The target is AGAP007411-PA, from Anopheles.

Target sequence: MMKPQTLFLLLLLTALQLAAQDTTFGLFRQKEYYFSSSFKLNWYKAVEYCRSRGMFLLSVRNAEERAAVIEYLDSTGYTKTHKGLIAWISANDLGEEGEFHWASTGERVNYQNWSETEPNDYKIDDCNGEDCAILEYWSEGGANYNYTFNDRFCGREYLFICETLPA

Starting binder sequence: GIDYDDFDLSTPEGREAAVQAVVDRLAAIAGGDQELKRRKLEELQALLASVPDDEYEDALYFFHQAQSARIREELRRRQ

Predicted starting complex, target first:
């Protein structure tokens, strides 16, 4: 018959082992996401909101991260009831115009995932006010607006996506 | 592009002005083609009637961008 102390130690060891397994398994899909499907904030407030939840405003640094966030967004069902989606992400050029960085990671935005724009939009060439980036989707956009990036005025209110950082 | 903050989308008048701004912009791409303007107005109005209220501005934005690209591609192919 097992002593109570031995049983408690076994339960504790199995809990620690399960936690370690979850952390290892979680590395494969370790990021958790939050999508504010019912309320909007400006970019600055979205950054603060994500931080207040122990999270960060989204970065999308490569195709793997893009695929993961798309899978999450699809799981929410939002695009079953909406033709489009616009959400703040952490990319911005607030520190120096034309140099976009992920506020969440500090890395330069190198992944080329920007939406195509009209040629005449080059005449908005002093675009200091459009210093923050969105992730955008439109069901009828074909290859364009397919979870691609675009810049917007940071004071505009949009939905937003938070993420956890990898361990 | 169009700055939708220039329109009060909470009012019918502001919404109508935004719709007109979109279709005027699209017609201008095609040299002021009034038949195209009429068709895009009908398409835009149908789209806006089909979306939730919280998607109204987004629908205006995406319609303008997607239709601008389609019109420019059509004009390019005629060359």
């Amino acid at each position: 018959m097992m002593k109570p102390q031995t049983l408690f130690l076994l339960l504790l060891l199995t809990a620690l082992q399960l936690a370690a397994q979850d952390t290892t398994f979680g590395l494969f899909r370790q990021k958790e996401y939050y999508f504010s499907s019912s309320f909007k904030l400006n970019w600055y407030k979205a950054v603060e909101y994500c931080r207040s939840r122990g999270m960060f405003l989204l970065s999308v640094r490569n195709a793997e991260e893009r695929a993961a966030v798309i899978e999450y967004l699809d799981s929410t069902g939002y695009t079953k009831t909406h033709k489009g989606l616009i959400a703040w992400i952490s990319a911005n050029d607030l520190g120096e115009e034309g140099e976009f960085h992920w506020a969440s990671t500090g890395e330069r935005v190198n992944y080329q995932n920007w939406s195509e724009t009209e040629p005449n939009d080059y005449k908005i060439d002093d675009c200091n006010g459009e210093d923050c980036a969105i992730l955008e989707y439109w069901s009828e956009g074909g290859a364009n607006y397919n979870y691609t990036f675009n810049d917007r005025f940071c004071g505009r209110e949009y939905l937003f996506i938070c993420e956890t950082l990898p361990a | 592009g169009i700055d939708y903050d220039d329109f009060d989308l909470s009012t019918p008048e502001g919404r109508e002005a935004a719709v007109q701004a979109v279709v005027d912009r699209l017609a201008a791409i095609a040299g002021g083609d009034q038949e195209l303007k009429r068709r895009k107005l009908e398409e835009l109005q149908a789209l806006l009637a089909s979306v939730p209220d919280d998607e109204y501005e987004d629908a205006l934005y995406f319609f303008h961008q997607a239709q601008s690209a389609r019109i420019r591609e059509e004009l390019r192919r005629r060359q």

All structures here, and all verdicts on whether a change strengthens, weakens or maintains binding, are computed rather than measured.

Q: What does D5E do in the binder's N-terminal loop?

A: Predicted affinity is essentially unchanged. Glutamate keeps the negative charge and adds a carbon of reach, yet like aspartate it only grazes the target's R156. Elsewhere, binder Y61 stops packing against target E136. The starting design remains the parent sequence.

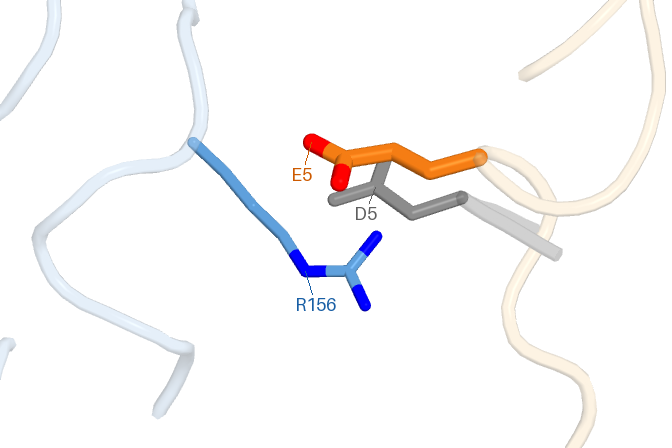
D5E near target R156, with the old side chain in gray, the new one in orange and target residues in blue. In every panel, a dashed line is a polar contact in that particular model; the text counts only contacts that most of the models share.

Q: How does the binder fare with P52V, just before helix 3, plus Y56F and D58V within that helix?

A: The calculation favors the trio, and all three enter the parent sequence. V52 rests against the target's H82, where proline had no lasting contact. D58 already lay against target I86, and V58 touches G84 as well. A nonpolar side chain plausibly suits that isoleucine better than a carboxylate, which is costly to shield from water. Position 56 has no stable contact before or after, and binder R72 loses its salt bridge to target E118. No single substitution can take the credit.

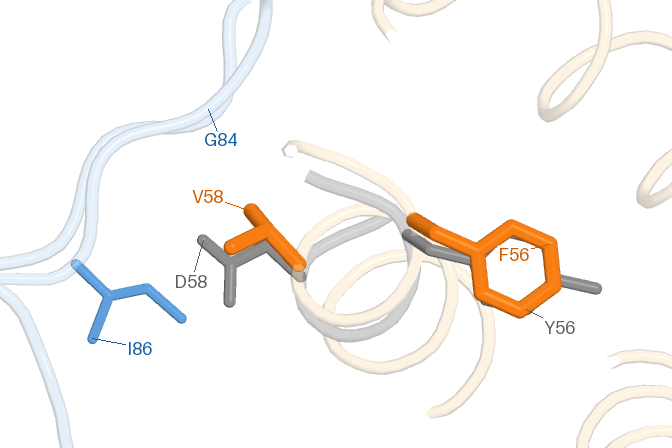
D58V and Y56F, shown with target G84 and I86.

Q: What happens with D54Q and A69K, both in helix 3?

A: Predicted affinity decreases sharply, and the parent sequence stands. D54 hydrogen-bonds to the target's H82, while A69 only brushes target E118. Removing the aspartate's charge might weaken that hydrogen bond, but the variant cannot be placed reliably on the target, so the cause is uncertain.

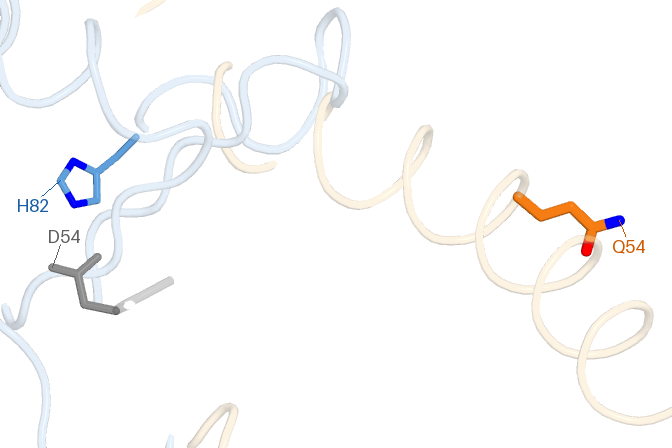
D54Q beside target H82, with the variant laid onto the parent's pose.

Q: What about D3Y in the N-terminal loop, with Y61L and A69D in helix 3?

A: This set is strongly disfavored and is dropped, with no dependable binding pose. In the parent, D3 forms a salt bridge with target R156, and Y61 packs against target I86 and R152 while hydrogen-bonding to E136 and N150. Tyrosine cannot replace that charge pair, nor leucine those hydrogen bonds. D69 would also put an acid near target E118. Any of these could contribute.

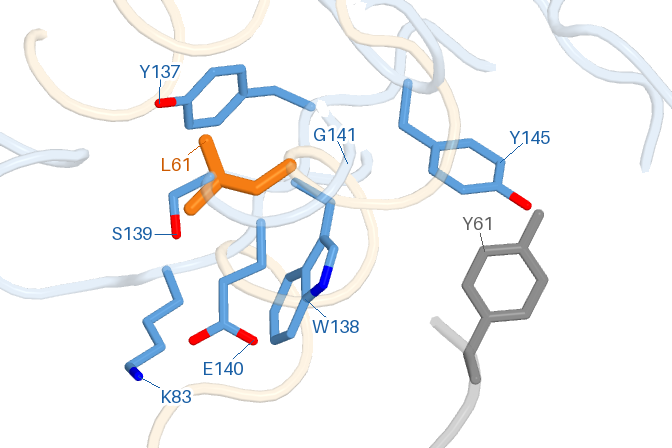
Y61L laid onto the parent's pose, with target residues including K83, Y137, W138 and Y145.

Q: How do the helix 3 substitutions Y61N and R76L compare with the parent?

A: They are predicted to destabilize the complex, so neither is kept. The shorter asparagine gives up tyrosine's contacts and lies against target Y145 instead, while position 76 has no persistent contact either way. The pose shifts: binder D5 takes over from D3 at target R156, V51 meets target W138, and V52 leaves target H82. The new contacts apparently fail to make up for the old.

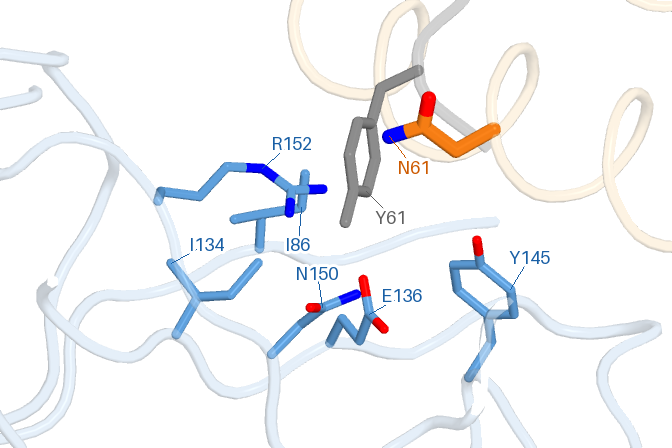
Y61N among target I86, E136, Y145, N150 and R152.

Q: What does A66V do in helix 3?

A: Predicted affinity increases, and V66 joins the parent sequence. Alanine scarcely reaches the target's Y145, whereas valine packs against it. This substitution acts alone, so the gain is its own, probably because the extra methyl groups cover more of the aromatic side chain.

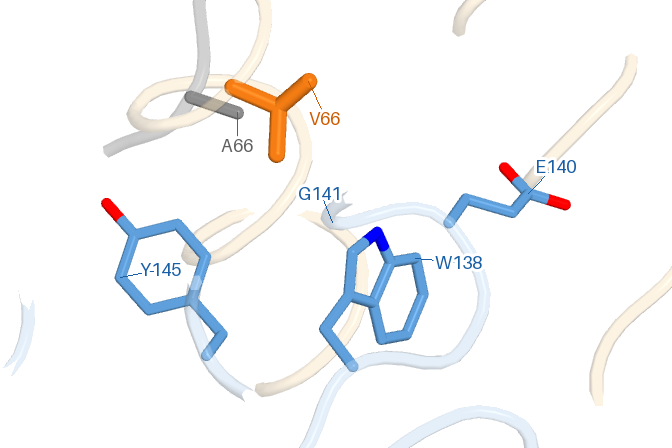
A66V with target W138, E140, G141 and Y145.

Q: And Y4F, in the N-terminal loop?

A: The calculation has no real preference, and the parent keeps Y4. Neither ring holds a steady contact with the target, so the lost hydroxyl probably had little to do at the interface.

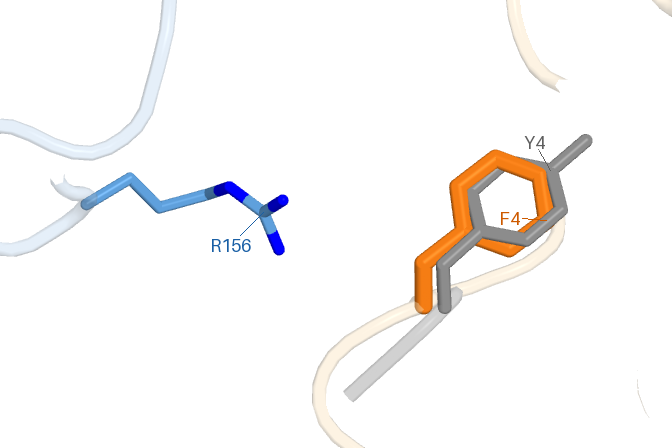
Y4F, shown with target R156.

Q: What follows from pairing E55L with Q65R in helix 3?

A: The pair is expected to hurt badly and is not adopted. In the parent, E55 lies against target H82 and K83 and hydrogen-bonds to the backbone of K83 and G84, bonds a leucine side chain cannot make. Q65 hydrogen-bonds to target Y122 and packs against it and Y145. With no trustworthy pose for the variant, this round cannot apportion the blame.

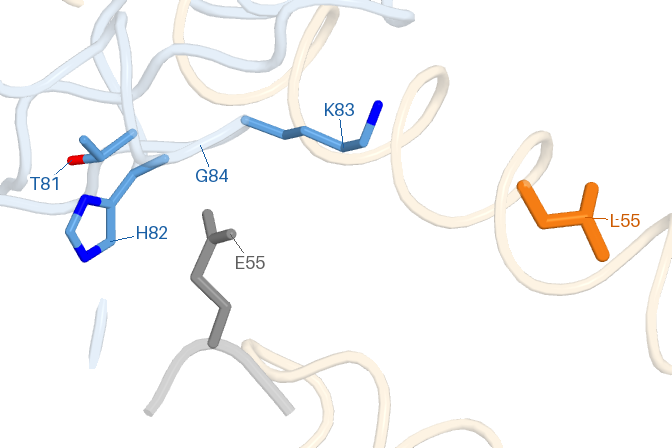
E55L laid onto the parent's pose, beside target T81, H82, K83 and G84.

Q: How does the binder respond to D5K in the N-terminal loop, with V58S and R72E in helix 3?

A: Predicted affinity decreases, leaving the parent in place. K5 loses even the glancing contact with target R156. Small, polar S58 only skims target I86, giving up valine's packing there and at G84. R72 packs against target E118 and forms a salt bridge with D121, whereas E72 rests on target P119, perhaps repelled by those acids. Lost packing and mismatched charges are both plausible causes.

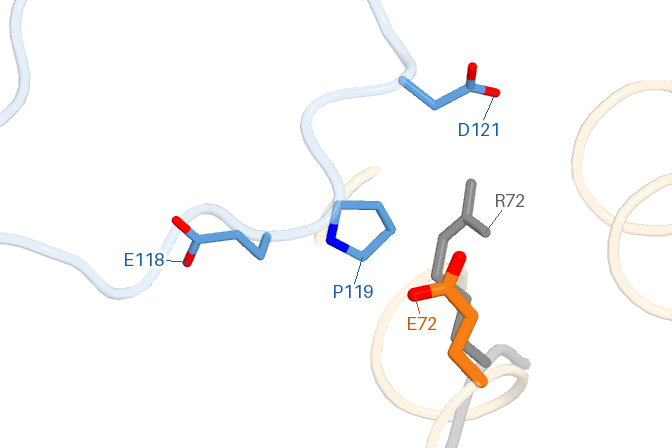
R72E with target E118, P119 and D121.

Q: What is the effect of L47V in helix 2 together with Y61D in helix 3?

A: The calculation disfavors them, and both are set aside. V47 retains leucine's contact with target W138 but no longer reaches K83. D61 still touches target I86 and trades tyrosine's hydrogen bonds to N150 and R152 for a salt bridge with R152. Binder Q65 gains hydrogen bonds to target E136 and N150, and binder D3 meets target F153. These additions seem not to repay the shrinking of two interface side chains.

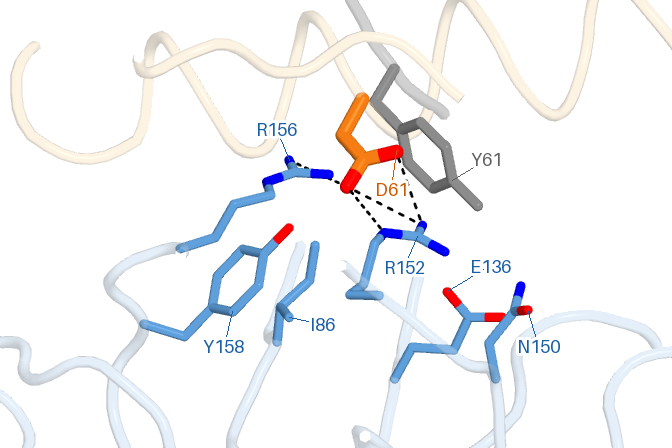
Y61D amid target I86, E136, N150 and R152.

Q: What about L47I in helix 2 with Q65Y in helix 3?

A: This pair is predicted to destabilize the complex greatly, so the parent is unchanged. I47 keeps target W138 and loses K83, as valine did. Y65 only grazes target E118, Y122 and Y145, without glutamine's hydrogen bond or packing, and binder R72 stops packing against target E118. The rigid ring may fit poorly here, though its effect cannot be separated from that of L47I.

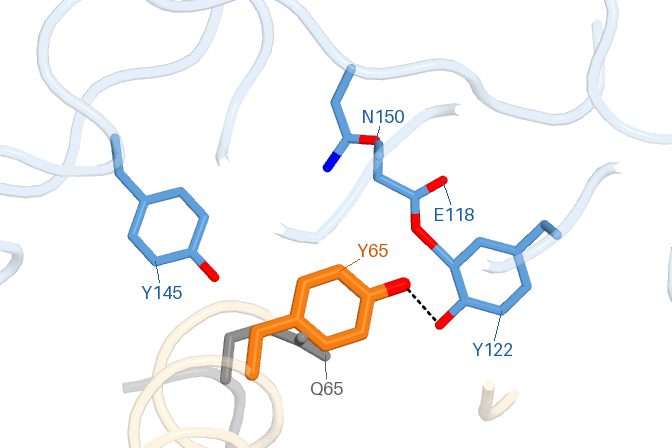
Q65Y with target E118, Y122, Y145 and N150.

Q: What does E55K do near the start of helix 3?

A: Predicted affinity falls steeply, no reliable pose emerges, and E55 stays. Glutamate can accept hydrogen bonds from the target backbone at K83 and G84. Lysine's side chain cannot, and it brings a positive charge next to target K83. Losing those bonds would also account for the result of the round containing E55L.

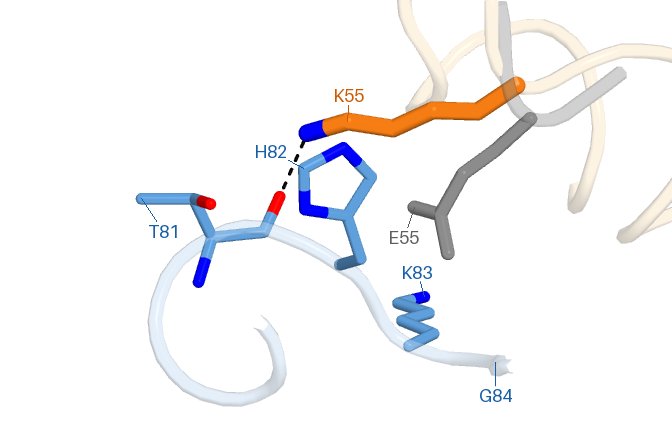
E55K, shown with target T81, H82, K83 and G84.

Q: How do D3E in the N-terminal loop and F62I and Q65E in helix 3 fare together?

A: They are heavily disfavored and are discarded, with no convincing placement on the target. D3 makes only light contact with target R156 in this parent, but F62 nestles among target I86, E136, Y137, W138 and Y145. Isoleucine probably cannot fill that space as a flat ring does. E65 also adds a negative charge where glutamine met target Y122 and Y145, so F62I is only one suspect.

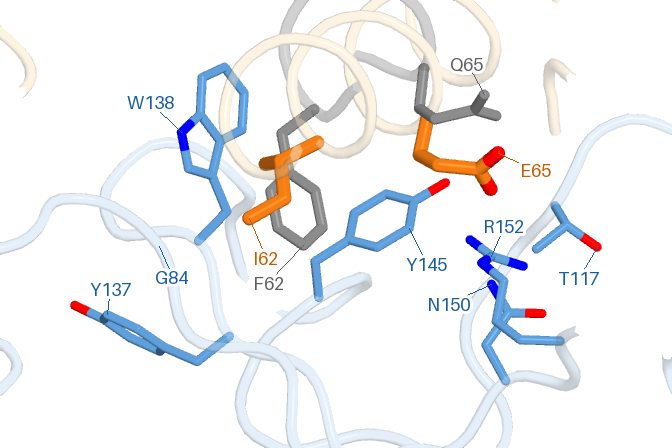
F62I and Q65E with target residues including Y137, W138, Y145 and N150.

Q: What comes of S68I in helix 3?

A: It is expected to hurt severely, and the parent retains serine. S68 merely brushes target D121, and the variant has no dependable pose, so the contacts do not explain a loss this large. A bulky nonpolar group may be hard to fit beside that acidic loop.

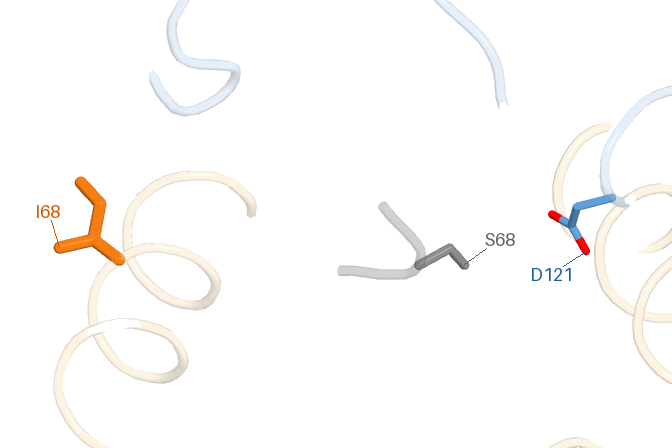
S68I laid onto the parent's pose, near target D121.

Q: What happens when D5E in the N-terminal loop accompanies Q65R in helix 3?

A: The pair is predicted to stabilize the complex and becomes part of the parent sequence. R65 gives up target Y122, stays against Y145 and forms a salt bridge with E136. E5 now packs against target R156, and binder E57 gains a salt bridge to target K40. D5E alone was neutral in an earlier parent, which points toward the arginine without proving it. The result also suggests that E55L was the main liability when it accompanied Q65R.

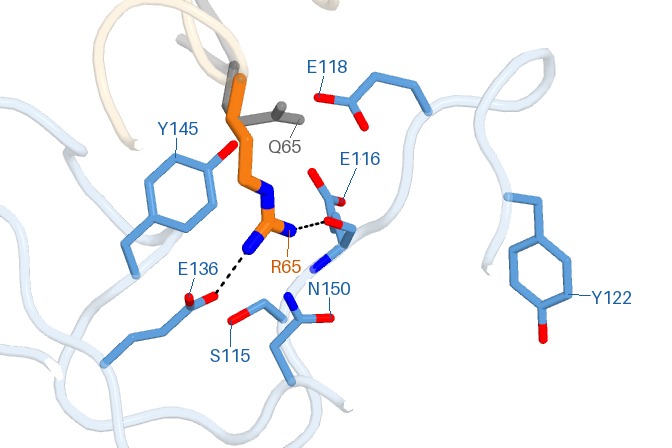
Q65R with target residues including E118, Y122, E136 and Y145.

Q: How does V66Y in helix 3 compare?

A: Predicted affinity decreases, so valine stays. Tyrosine maintains the contact with target Y145 and also reaches G141. Binder E5 gains a salt bridge to target R156, but E57 loses its bridge to target K40. The large ring may nudge the helix away from its best fit.

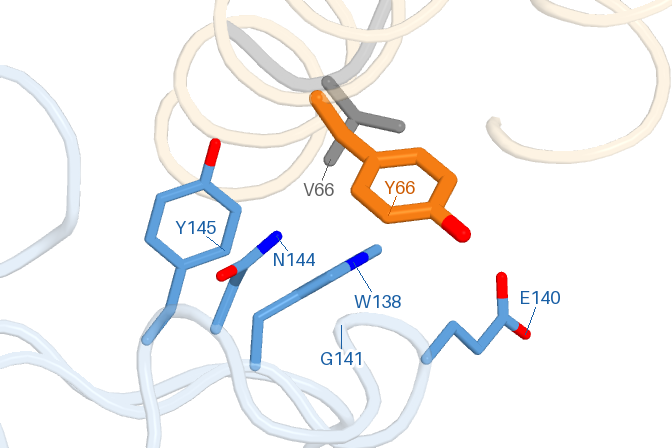
V66Y among target W138, G141, N144 and Y145.

Q: What do E16D in helix 1 and V66G in helix 3 do?

A: They are disfavored by the calculation and are not carried forward. Position 16 has no stable target contact with either acid. G66 hardly touches target Y145, although binder R72 gains packing against target D121. Loss of valine's packing is the likelier cause, and both substitutions could also weaken their helices.

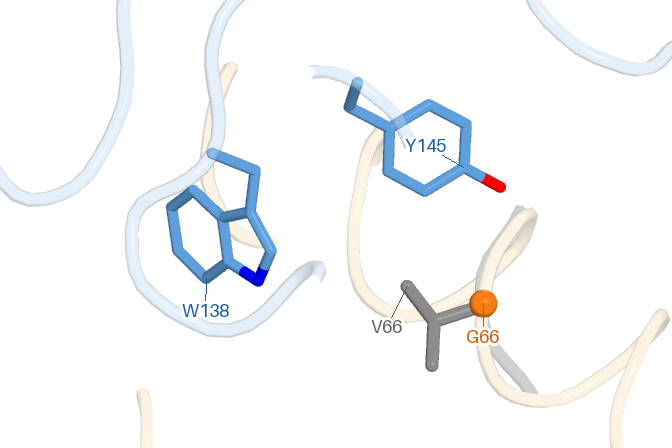
V66G beside target W138 and Y145.

The best design overall carries D5E, P52V, Y56F, D58V, Q65R and A66V. The calculation favors it strongly over the start and models its interface with confidence.

Final sequence: GIDYEDFDLSTPEGREAAVQAVVDRLAAIAGGDQELKRRKLEELQALLASVVDDEFEVALYFFHRVQSARIREELRRRQ

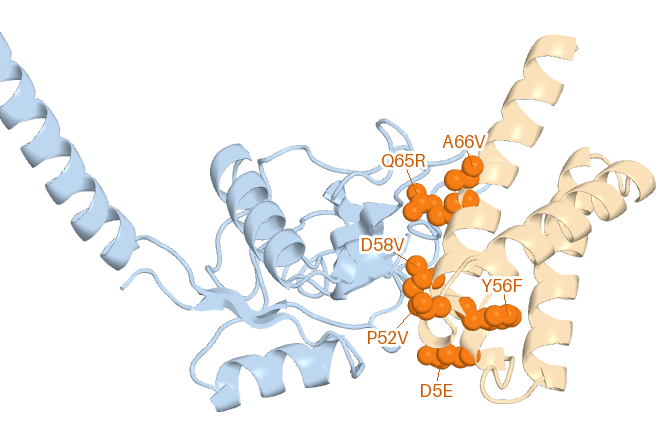
The final complex, with the target in pale blue, the binder in pale orange and side chains that differ from the start as orange spheres.

So what does this target want? The predictions favor an interface carried mainly by the binder's helix 3. At its center, they favor aromatic F62 against the target's I86, W138 and Y145, flanked by compact nonpolar side chains: V58 at target G84 and I86, and V66 at target Y145. Binder Y61 supplies both a ring for packing and a hydroxyl for hydrogen bonds to target E136 and N150. Of these preferences, only the one at position 66 rests on single substitutions.

Around that center, the predictions favor well-placed charges. The clearest case is binder E55, bonded to the target backbone at K83 and G84. Binder R65 and R72 pair with target E136 and D121, acidic D3 and E5 face target R156, and E57 meets target K40. Binder L47 adds packing at target K83 and W138, as V52 does at target H82.

The predictions argue against lysine at binder position 55, isoleucine at 68 and tyrosine at 66. With less certainty, because the substitutions came in groups, they also discourage removing the rings at 61 and 62, replacing L47 with a beta-branched residue, and placing serine at 58, tyrosine at 65, glycine at 66 or an acid at 65 or 72.